Side-chain swaps in a nanobody against Staphylococcus aureus single-stranded DNA-binding protein

The target was single-stranded DNA-binding protein from Staphylococcus aureus.

Target sequence: MNNVSITCNLTGQININEYLNKQGETQYVVNVVGIINEPKKGGESITTPVNLTAFERNAKIIKDYTTKGSKIAVTGKLRKDKYEKDGETRYKDYILVSFIELLDSKEETEKKRVKAKENNAIKNVESSNQTQFSYLDDEDMPF

Starting nanobody, numbered sequentially along the chain: QVQLQESGGGLVQPGGSLRLSCAASGTISSYNNMGWYRQAPGKERELVASIVIGPPPGYAESVEGRFTISRDNVKNTLYLQMNSLKPEDTAMYYCRDQYTNSWGQGTQVTVSS

This is the structural model for those sequences.
Amino acid sequence: MNNVSITCNLTGQININEYLNKQGETQYVVNVVGIINEPKKGGESITTPVNLTAFERNAKIIKDYTTKGSKIAVTGKLRKDKYEKDGETRYKDYILVSFIELLDSKEETEKKRVKAKENNAIKNVESSNQTQFSYLDDEDMPF
Amino acid sequence: QVQLQESGGGLVQPGGSLRLSCAASGTISSYNNMGWYRQAPGKERELVASIVIGPPPGYAESVEGRFTISRDNVKNTLYLQMNSLKPEDTAMYYCRDQYTNSWGQGTQVTVSS
Repeated sequence: MNNVSITCNLTGQININEYLNKQGETQYVVNVVGIINEPKKGGESITTPVNLTAFERNAKIIKDYTTKGSKIAVTGKLRKDKYEKDGETRYKDYILVSFIELLDSKEETEKKRVKAKENNAIKNVESSNQTQFSYLDDEDMPF
Repeated sequence: QVQLQESGGGLVQPGGSLRLSCAASGTISSYNNMGWYRQAPGKERELVASIVIGPPPGYAESVEGRFTISRDNVKNTLYLQMNSLKPEDTAMYYCRDQYTNSWGQGTQVTVSS
């Protein structure tokens, strides 16, 4: 059995990519980092960043109805993919999203979307570097 | 920003073959989702081949079985092998790095007798 269930807030760059499915139709794949917050006694939190990958319907939900900071609940499967970077073999752990539930209202989402745009404009993020959990590290792994 | 440069287009007879190349300069993520798009005169640009992390390489129905997308990570180059070319494949072909939303300037492919 391989099933993971989490609640998280989306952060970093939401990478929305087009691909062609088995039927030759253009679909979406979305790669994004979610932050799991777990409260601890004493007011501290444990934060755990996790890579999320969603296809097709789930990708469209993230594309159309979420932004940086959106709160979501996810069920899915733990996956590890192998890839090549600069001639080296690397590995990437992620949750393959099976089901997603939006936990923010449309109004809350729009407020977060405006805030995210303001932050990007101020921080000169065009230089290819994001200042937050942008798809994990300088070896980041856009899906 | 990454810069992309396509090459390998040209004039070819029906049934012929071409291999398009897209050289990337600058810093790219080795997992950037890449695609080949084409735009024929008077038509909208369409995705014809994709290579992304996750699913296998994908192709539009009109080119399935004839085109093959591949990547050489050592040369930092994306390829599109185009076989059994037809006049309807005539278009400007573009590569795209979807992570940076970068496009090349395109390479013309013309299939005509």

All structures and binding effects described here were computed, not measured in a laboratory.

1. The first candidate made Y31→L, N32→I and N33→L in the nanobody's CDR1. N33 had rested against target N17, while the other two had no stable contact. Under these swaps, predicted binding was worse, and the starting design remained the running best. No reliable pose emerged; leucine may have been a poor partner for the polar N17.

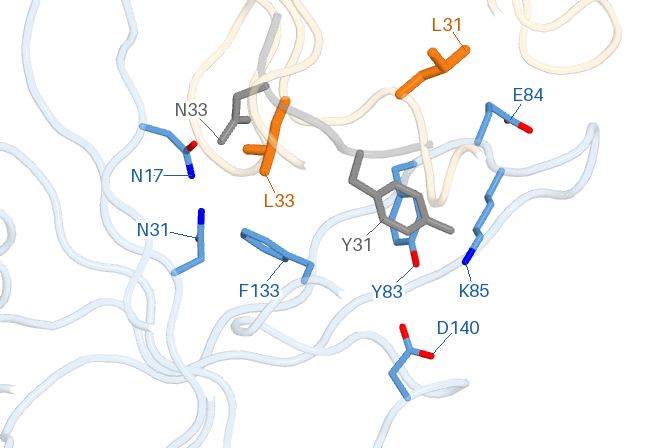
N33→L and Y31→L with target N17, Y83 and E84, old side chains in gray, new ones in orange and target residues in blue. Dashes in these pictures mark polar contacts in a single prediction; the description keeps to bonds found in a majority of the models.

2. I53→V and Y59→D in CDR2 accompanied R96→V in CDR3. I53 had no lasting contact, Y59 grazed target L20 and G24, and R96 formed a salt bridge with target E18. Applied to this binder, the set was predicted to be detrimental. The pose became uncertain, plausibly because valine cannot pair with a carboxylate.

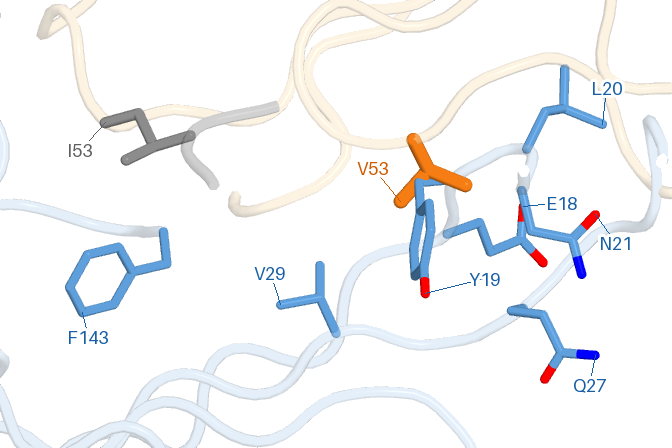
I53→V overlaid on the earlier pose, with target Y19, L20 and V29.

3. G58→L and Y59→N in CDR2 were joined by Y99→G in CDR3. All three old residues made only glancing contacts: G58 with target L20, Y59 with L20 and G24, and Y99 with Q13, N15 and N17. The swaps likely left complex formation unaffected and were not kept. L58 packed against target L20, N21 and K22, binder A60 met L20, and binder E61 formed a backbone hydrogen bond with G24. Binder S50, however, lost its hold on target Y19 and L20, so gains and losses may have cancelled.

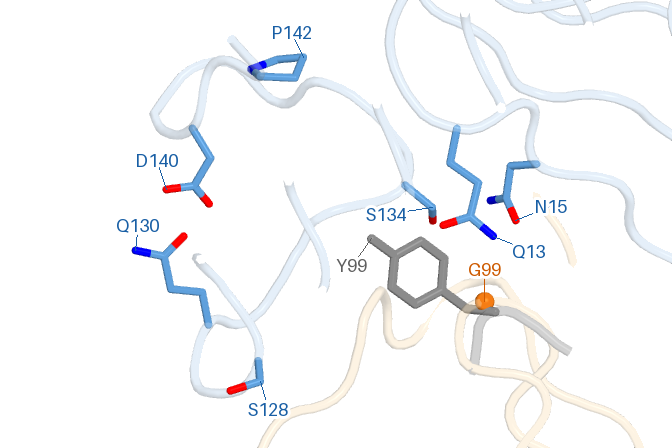
Y99→G with target Q13 and N15.

4. This candidate combined Y31→A with S50→V and V52→Y in CDR2. Y31 had no stable partner, S50 lay against target Y19 and hydrogen-bonded to the L20 backbone, and V52 packed against target Y19 and V29. The variant's predicted binding fell far short of the running best. It had no dependable pose, perhaps because larger side chains crowded Y19 and position 50 lost its hydroxyl.

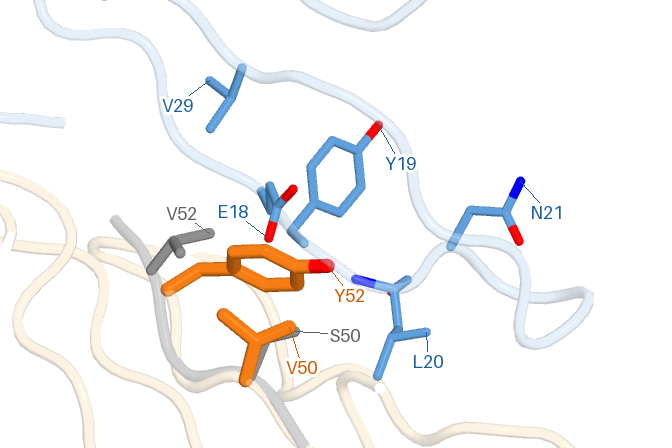
V52→Y and S50→V overlaid on the earlier pose, with target Y19, L20 and V29.

5. S29→N in CDR1 came with S50→T and G58→T. S29 had no steady contact, S50 engaged target Y19 and L20, and G58 brushed L20. Under these swaps, modelled binding was far worse, with no settled pose. Threonine retains a hydroxyl, so if position 50 was responsible, the added methyl may have been too much bulk.

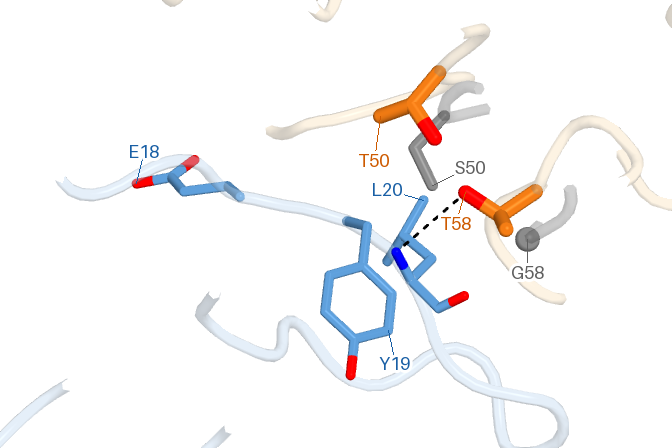
S50→T and G58→T with target E18, Y19 and L20.

6. N33→H, I53→L and G58→V replaced the residue against target N17, one without a stable partner and one skimming target L20, respectively. The combination was predicted to be strongly detrimental to binding. No pose was trustworthy. An imidazole may fit poorly beside N17, or a branched residue may strain the backbone at 58.

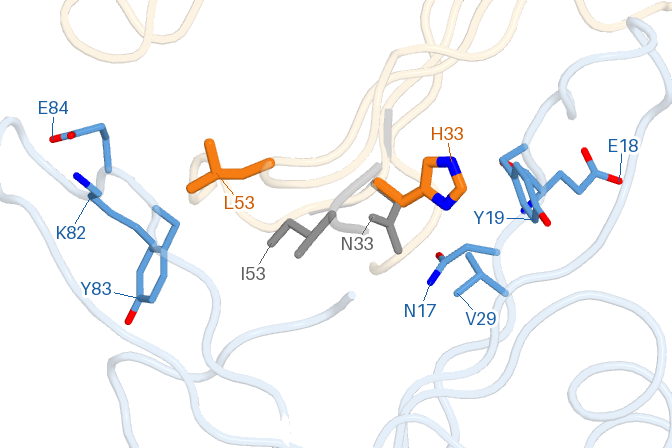
N33→H and I53→L overlaid on the earlier pose, with target N17, Y19 and Y83.

7. Y31→R, P55→T and R96→Y altered all three CDRs. Y31 lacked a steady contact, P55 packed against target Y19 and F55, and R96 paired with target E18. The swaps likely disfavored complex formation, and the pose was unresolved. Losing the salt bridge and placing a polar group against aromatic rings could both have contributed.

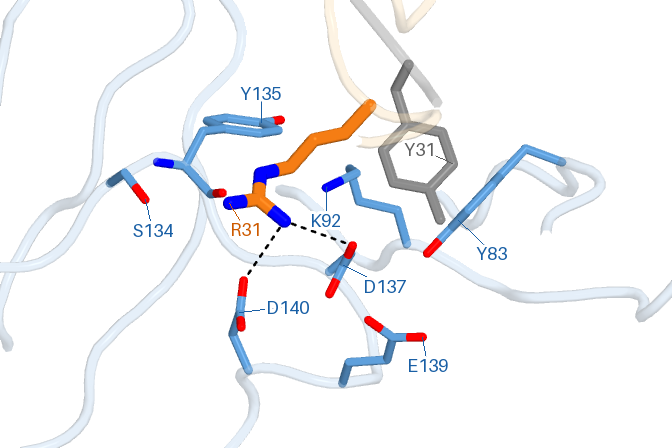
Y31→R with target Y83, K92 and D140.

8. S50→R was combined with G58→V and Y99→G. S50 had bonded to the target L20 backbone beside Y19, whereas G58 and Y99 lightly touched L20 and the N17 region, respectively. In the prediction, the variant greatly underperformed the running best and found no reliable pose. Y99→G had appeared in the neutral candidate 3, which pointed more toward the long arginine or the branched valine.

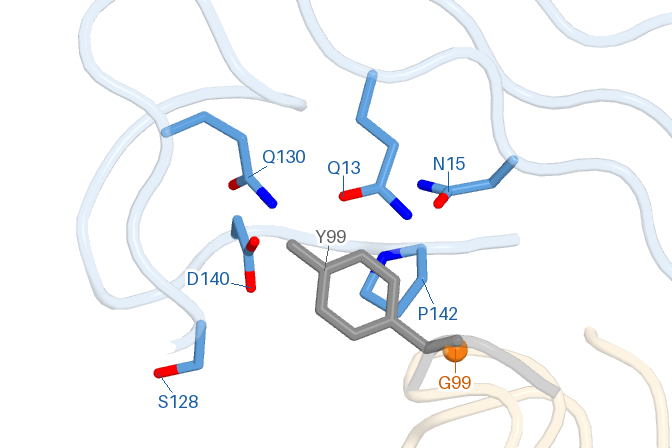
Y99→G overlaid on the earlier pose, with target Q13 and N15.

9. Y31→N, S50→I and Y59→K came next. Of the old residues, only S50 was firmly engaged, at target Y19 and L20; Y59 grazed L20 and G24. Under these swaps, computed binding was far worse and the pose indeterminate. Every enlargement of S50 so far had accompanied a large decline, suggesting little room there.

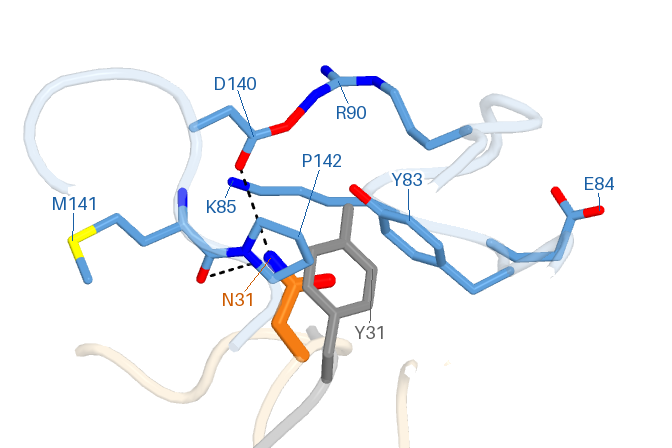
Y31→N with target Y83, E84 and K85.

10. S29→L accompanied R96→K and Q98→A in CDR3. S29 had no stable partner, R96 paired with target E18, and Q98 lay against N17 and E18 while hydrogen-bonding to the E18 backbone. The set was predicted to be detrimental to binding and gave no credible pose. Retaining the positive charge was not enough: lysine may lack arginine's reach, or the trimming of Q98 may have mattered.

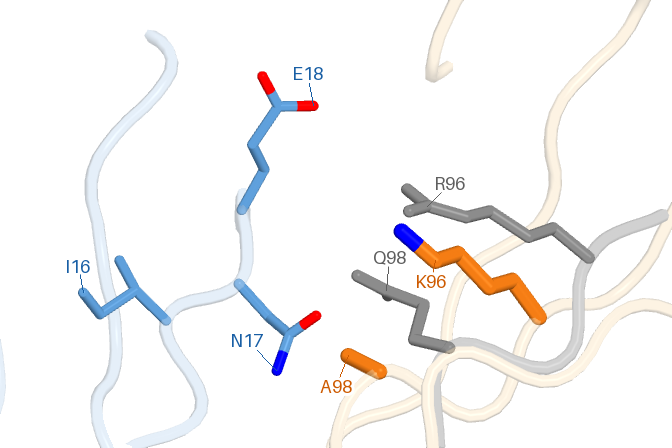
Q98→A and R96→K with target I16, N17 and E18.

11. This candidate made G58→M, Q98→Y and Y99→E. Q98 had held target N17 and E18, while G58 skimmed L20 and Y99 skimmed Q13, N15 and N17. The swaps likely disfavored complex formation strongly. No firm pose remained, possibly because tyrosine was too bulky at 98 or the new acid was unwelcome near target E18.

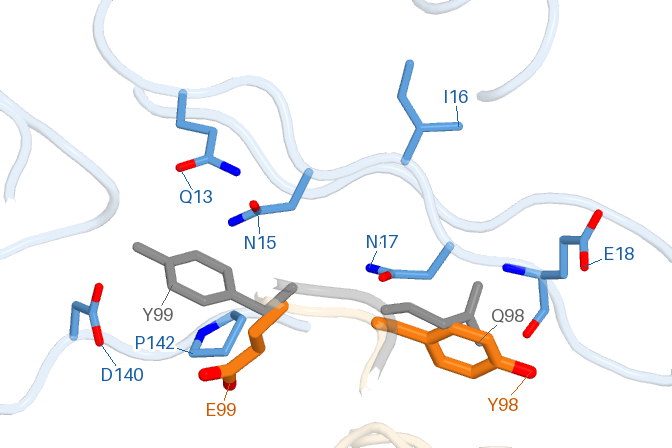
Y99→E and Q98→Y overlaid on the earlier pose, with target N15, N17 and E18.

12. S30→D in CDR1 was combined with I53→H and P55→V. Neither S30 nor I53 had a steady contact, and P55 lay against target Y19 and F55. The variant's predicted binding outperformed the running best, and all three swaps were carried forward. The pose shifted: D30 packed against target Y83, H53 hydrogen-bonded to target D81, and V55 retained both aromatic contacts. Engaging this second stretch of target strand probably helped, although no swap was tested alone.

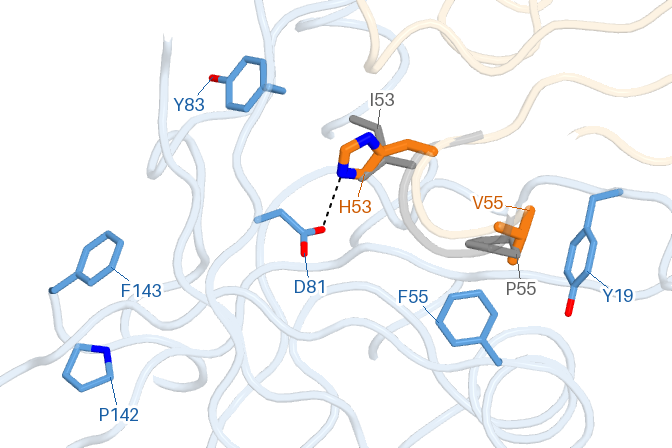
I53→H and P55→V with target Y19, F55, D81 and Y83.

13. G58→N, R96→F and T100→S were made on the new running best. G58 brushed target L20, R96 paired with target E18, and T100 in CDR3 had no stable contact. Under these swaps, predicted binding was far worse, with no dependable pose. Phenylalanine would have left E18 without its counter-charge, a plausible cause.

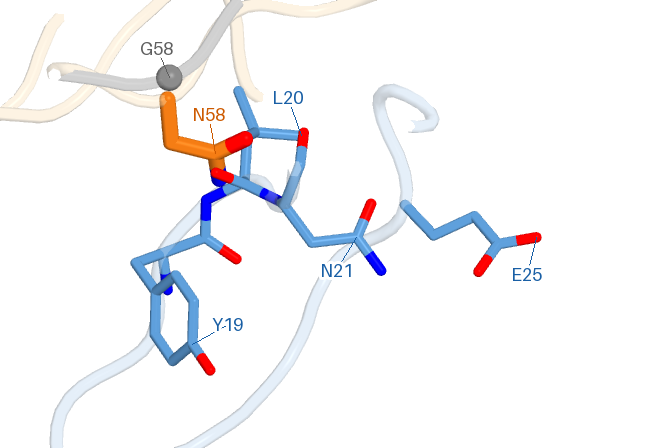
G58→N overlaid on the earlier pose, with target Y19, L20 and N21.

14. Two reversions, D30→S and V55→P, accompanied G54→L in CDR2. D30 had packed against target Y83, V55 against Y19 and F55, and G54 had just reached F55. Applied to this binder, the set was predicted to be detrimental. L54 packed against target F55 and P55 kept the aromatic contacts, but the pose moved, S30 only grazed target E84, and binder H53 lost its bond to D81. A looser grip on that strand probably outweighed the added packing.

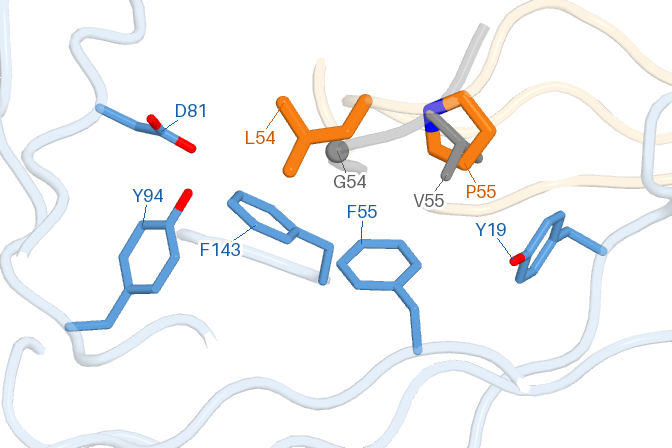
V55→P and G54→L with target Y19, F55 and D81.

15. T27→V and N33→S in CDR1 came with S50→A. T27 had no steady partner, N33 now hydrogen-bonded to target N17, and S50 engaged target Y19 and the L20 backbone. The swaps likely disfavored complex formation. S33 preserved the N17 bond and V27 brushed target D86, but A50 only skimmed E18, Y19 and L20. Loss of the serine's hydrogen bond and packing was the most apparent explanation.

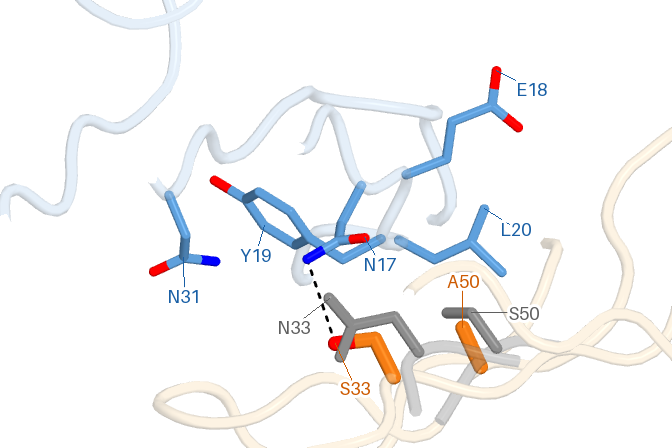
S50→A and N33→S with target N17, Y19 and L20.

16. G54→D, G58→H and R96→S replaced glycines lightly touching target F55 and L20, along with the arginine paired with E18. The variant's modelled binding greatly underperformed the running best, and no pose was reliable. The salt bridge was again removed, and the added acid may also have been repelled by target D81.

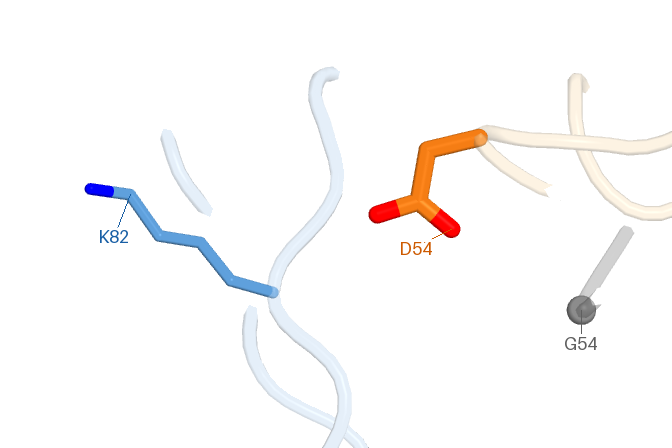
G54→D overlaid on the earlier pose, with target K82.

17. This candidate made D30→S, Y59→S and Q98→H. D30 had rested on target Y83, Y59 grazed L20, N21 and G24, and Q98 packed against N17 and bonded to the E18 backbone. Under these swaps, predicted binding was worse. H98 hydrogen-bonded to target N17 instead of E18, binder N33 lost its N17 bond, and S30 barely reached Y83. New contacts from binder A60 and E61 to target L20 and G24 apparently did not compensate.

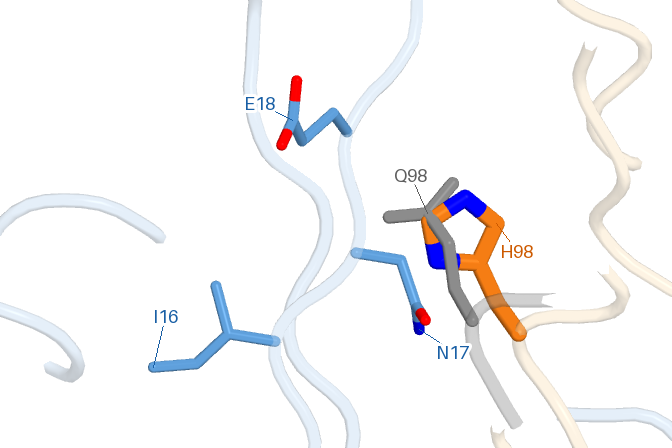
Q98→H with target I16, N17 and E18.

18. S29→D, G54→L and Y99→R were combined. S29 had no stable contact, G54 skimmed target F55, and Y99 skimmed target N17. The set was predicted to be beneficial for binding and was kept. D29 packed against target K85, and binder D30 gained packing and a backbone hydrogen bond with target E84. L54 lightly touched target T53, F55, D81 and Y94. R99 sat near the like-charged K85, which did not explain a gain, so the closer fit of CDR1 was the likelier reason.

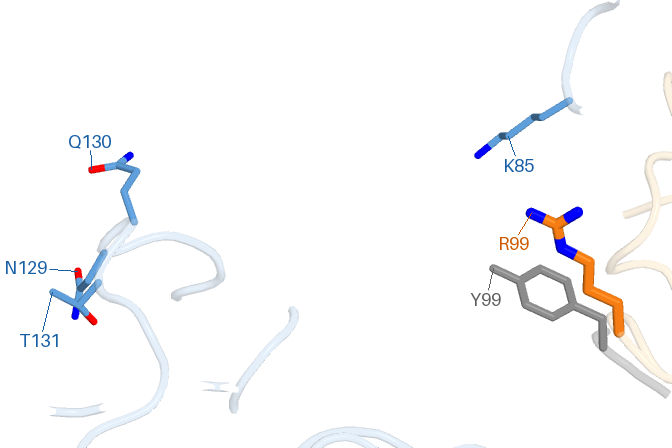
Y99→R with target K85 and Q130.

Candidate 18 was the best design overall, carrying S29→D, S30→D, I53→H, G54→L, P55→V and Y99→R. Its predicted binding was far better than that of the start, although the modelled interface was only moderately confident.

Final sequence: QVQLQESGGGLVQPGGSLRLSCAASGTIDDYNNMGWYRQAPGKERELVASIVHLVPPGYAESVEGRFTISRDNVKNTLYLQMNSLKPEDTAMYYCRDQRTNSWGQGTQVTVSS

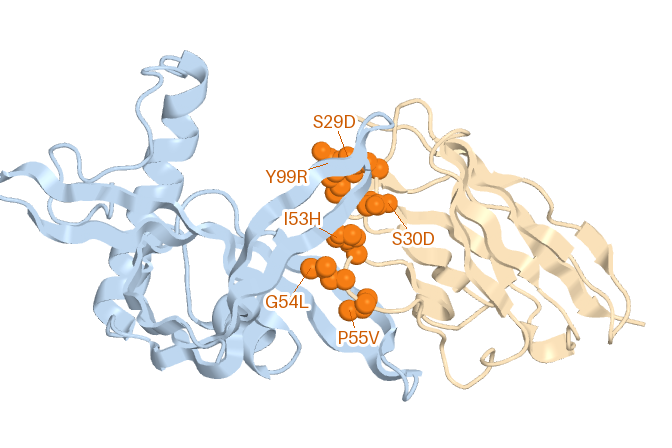
The final complex, with the target in pale blue, the binder in pale orange and side chains that differ from the start as orange spheres.

The predictions favored a binder that held two stretches of target strand. Along target N17 to L20, binder R96 supplied a salt bridge to E18, supported by hydrogen bonds from framework Y37 and from Q98, while N33 bonded to N17. Framework L47 and the compact nonpolar V52 and V55 covered target Y19, with V55 also meeting F55. Position 50 appeared to need a small side chain, preferably serine. Along target D81 to K85, the predictions favored hydrogen-bonding rings, H53 and Y31, facing D81, and aspartates at binder positions 30 and 29 against Y83, E84 and K85.

The changes to avoid were replacing R96, even with lysine, enlarging S50, replacing Y31 or Q98, and reverting D30. Added contacts from binder positions 58 to 61 brought no net predicted gain. Because every candidate carried several swaps, these preferences remain inferences, and the individual value of L54 and R99 was unresolved.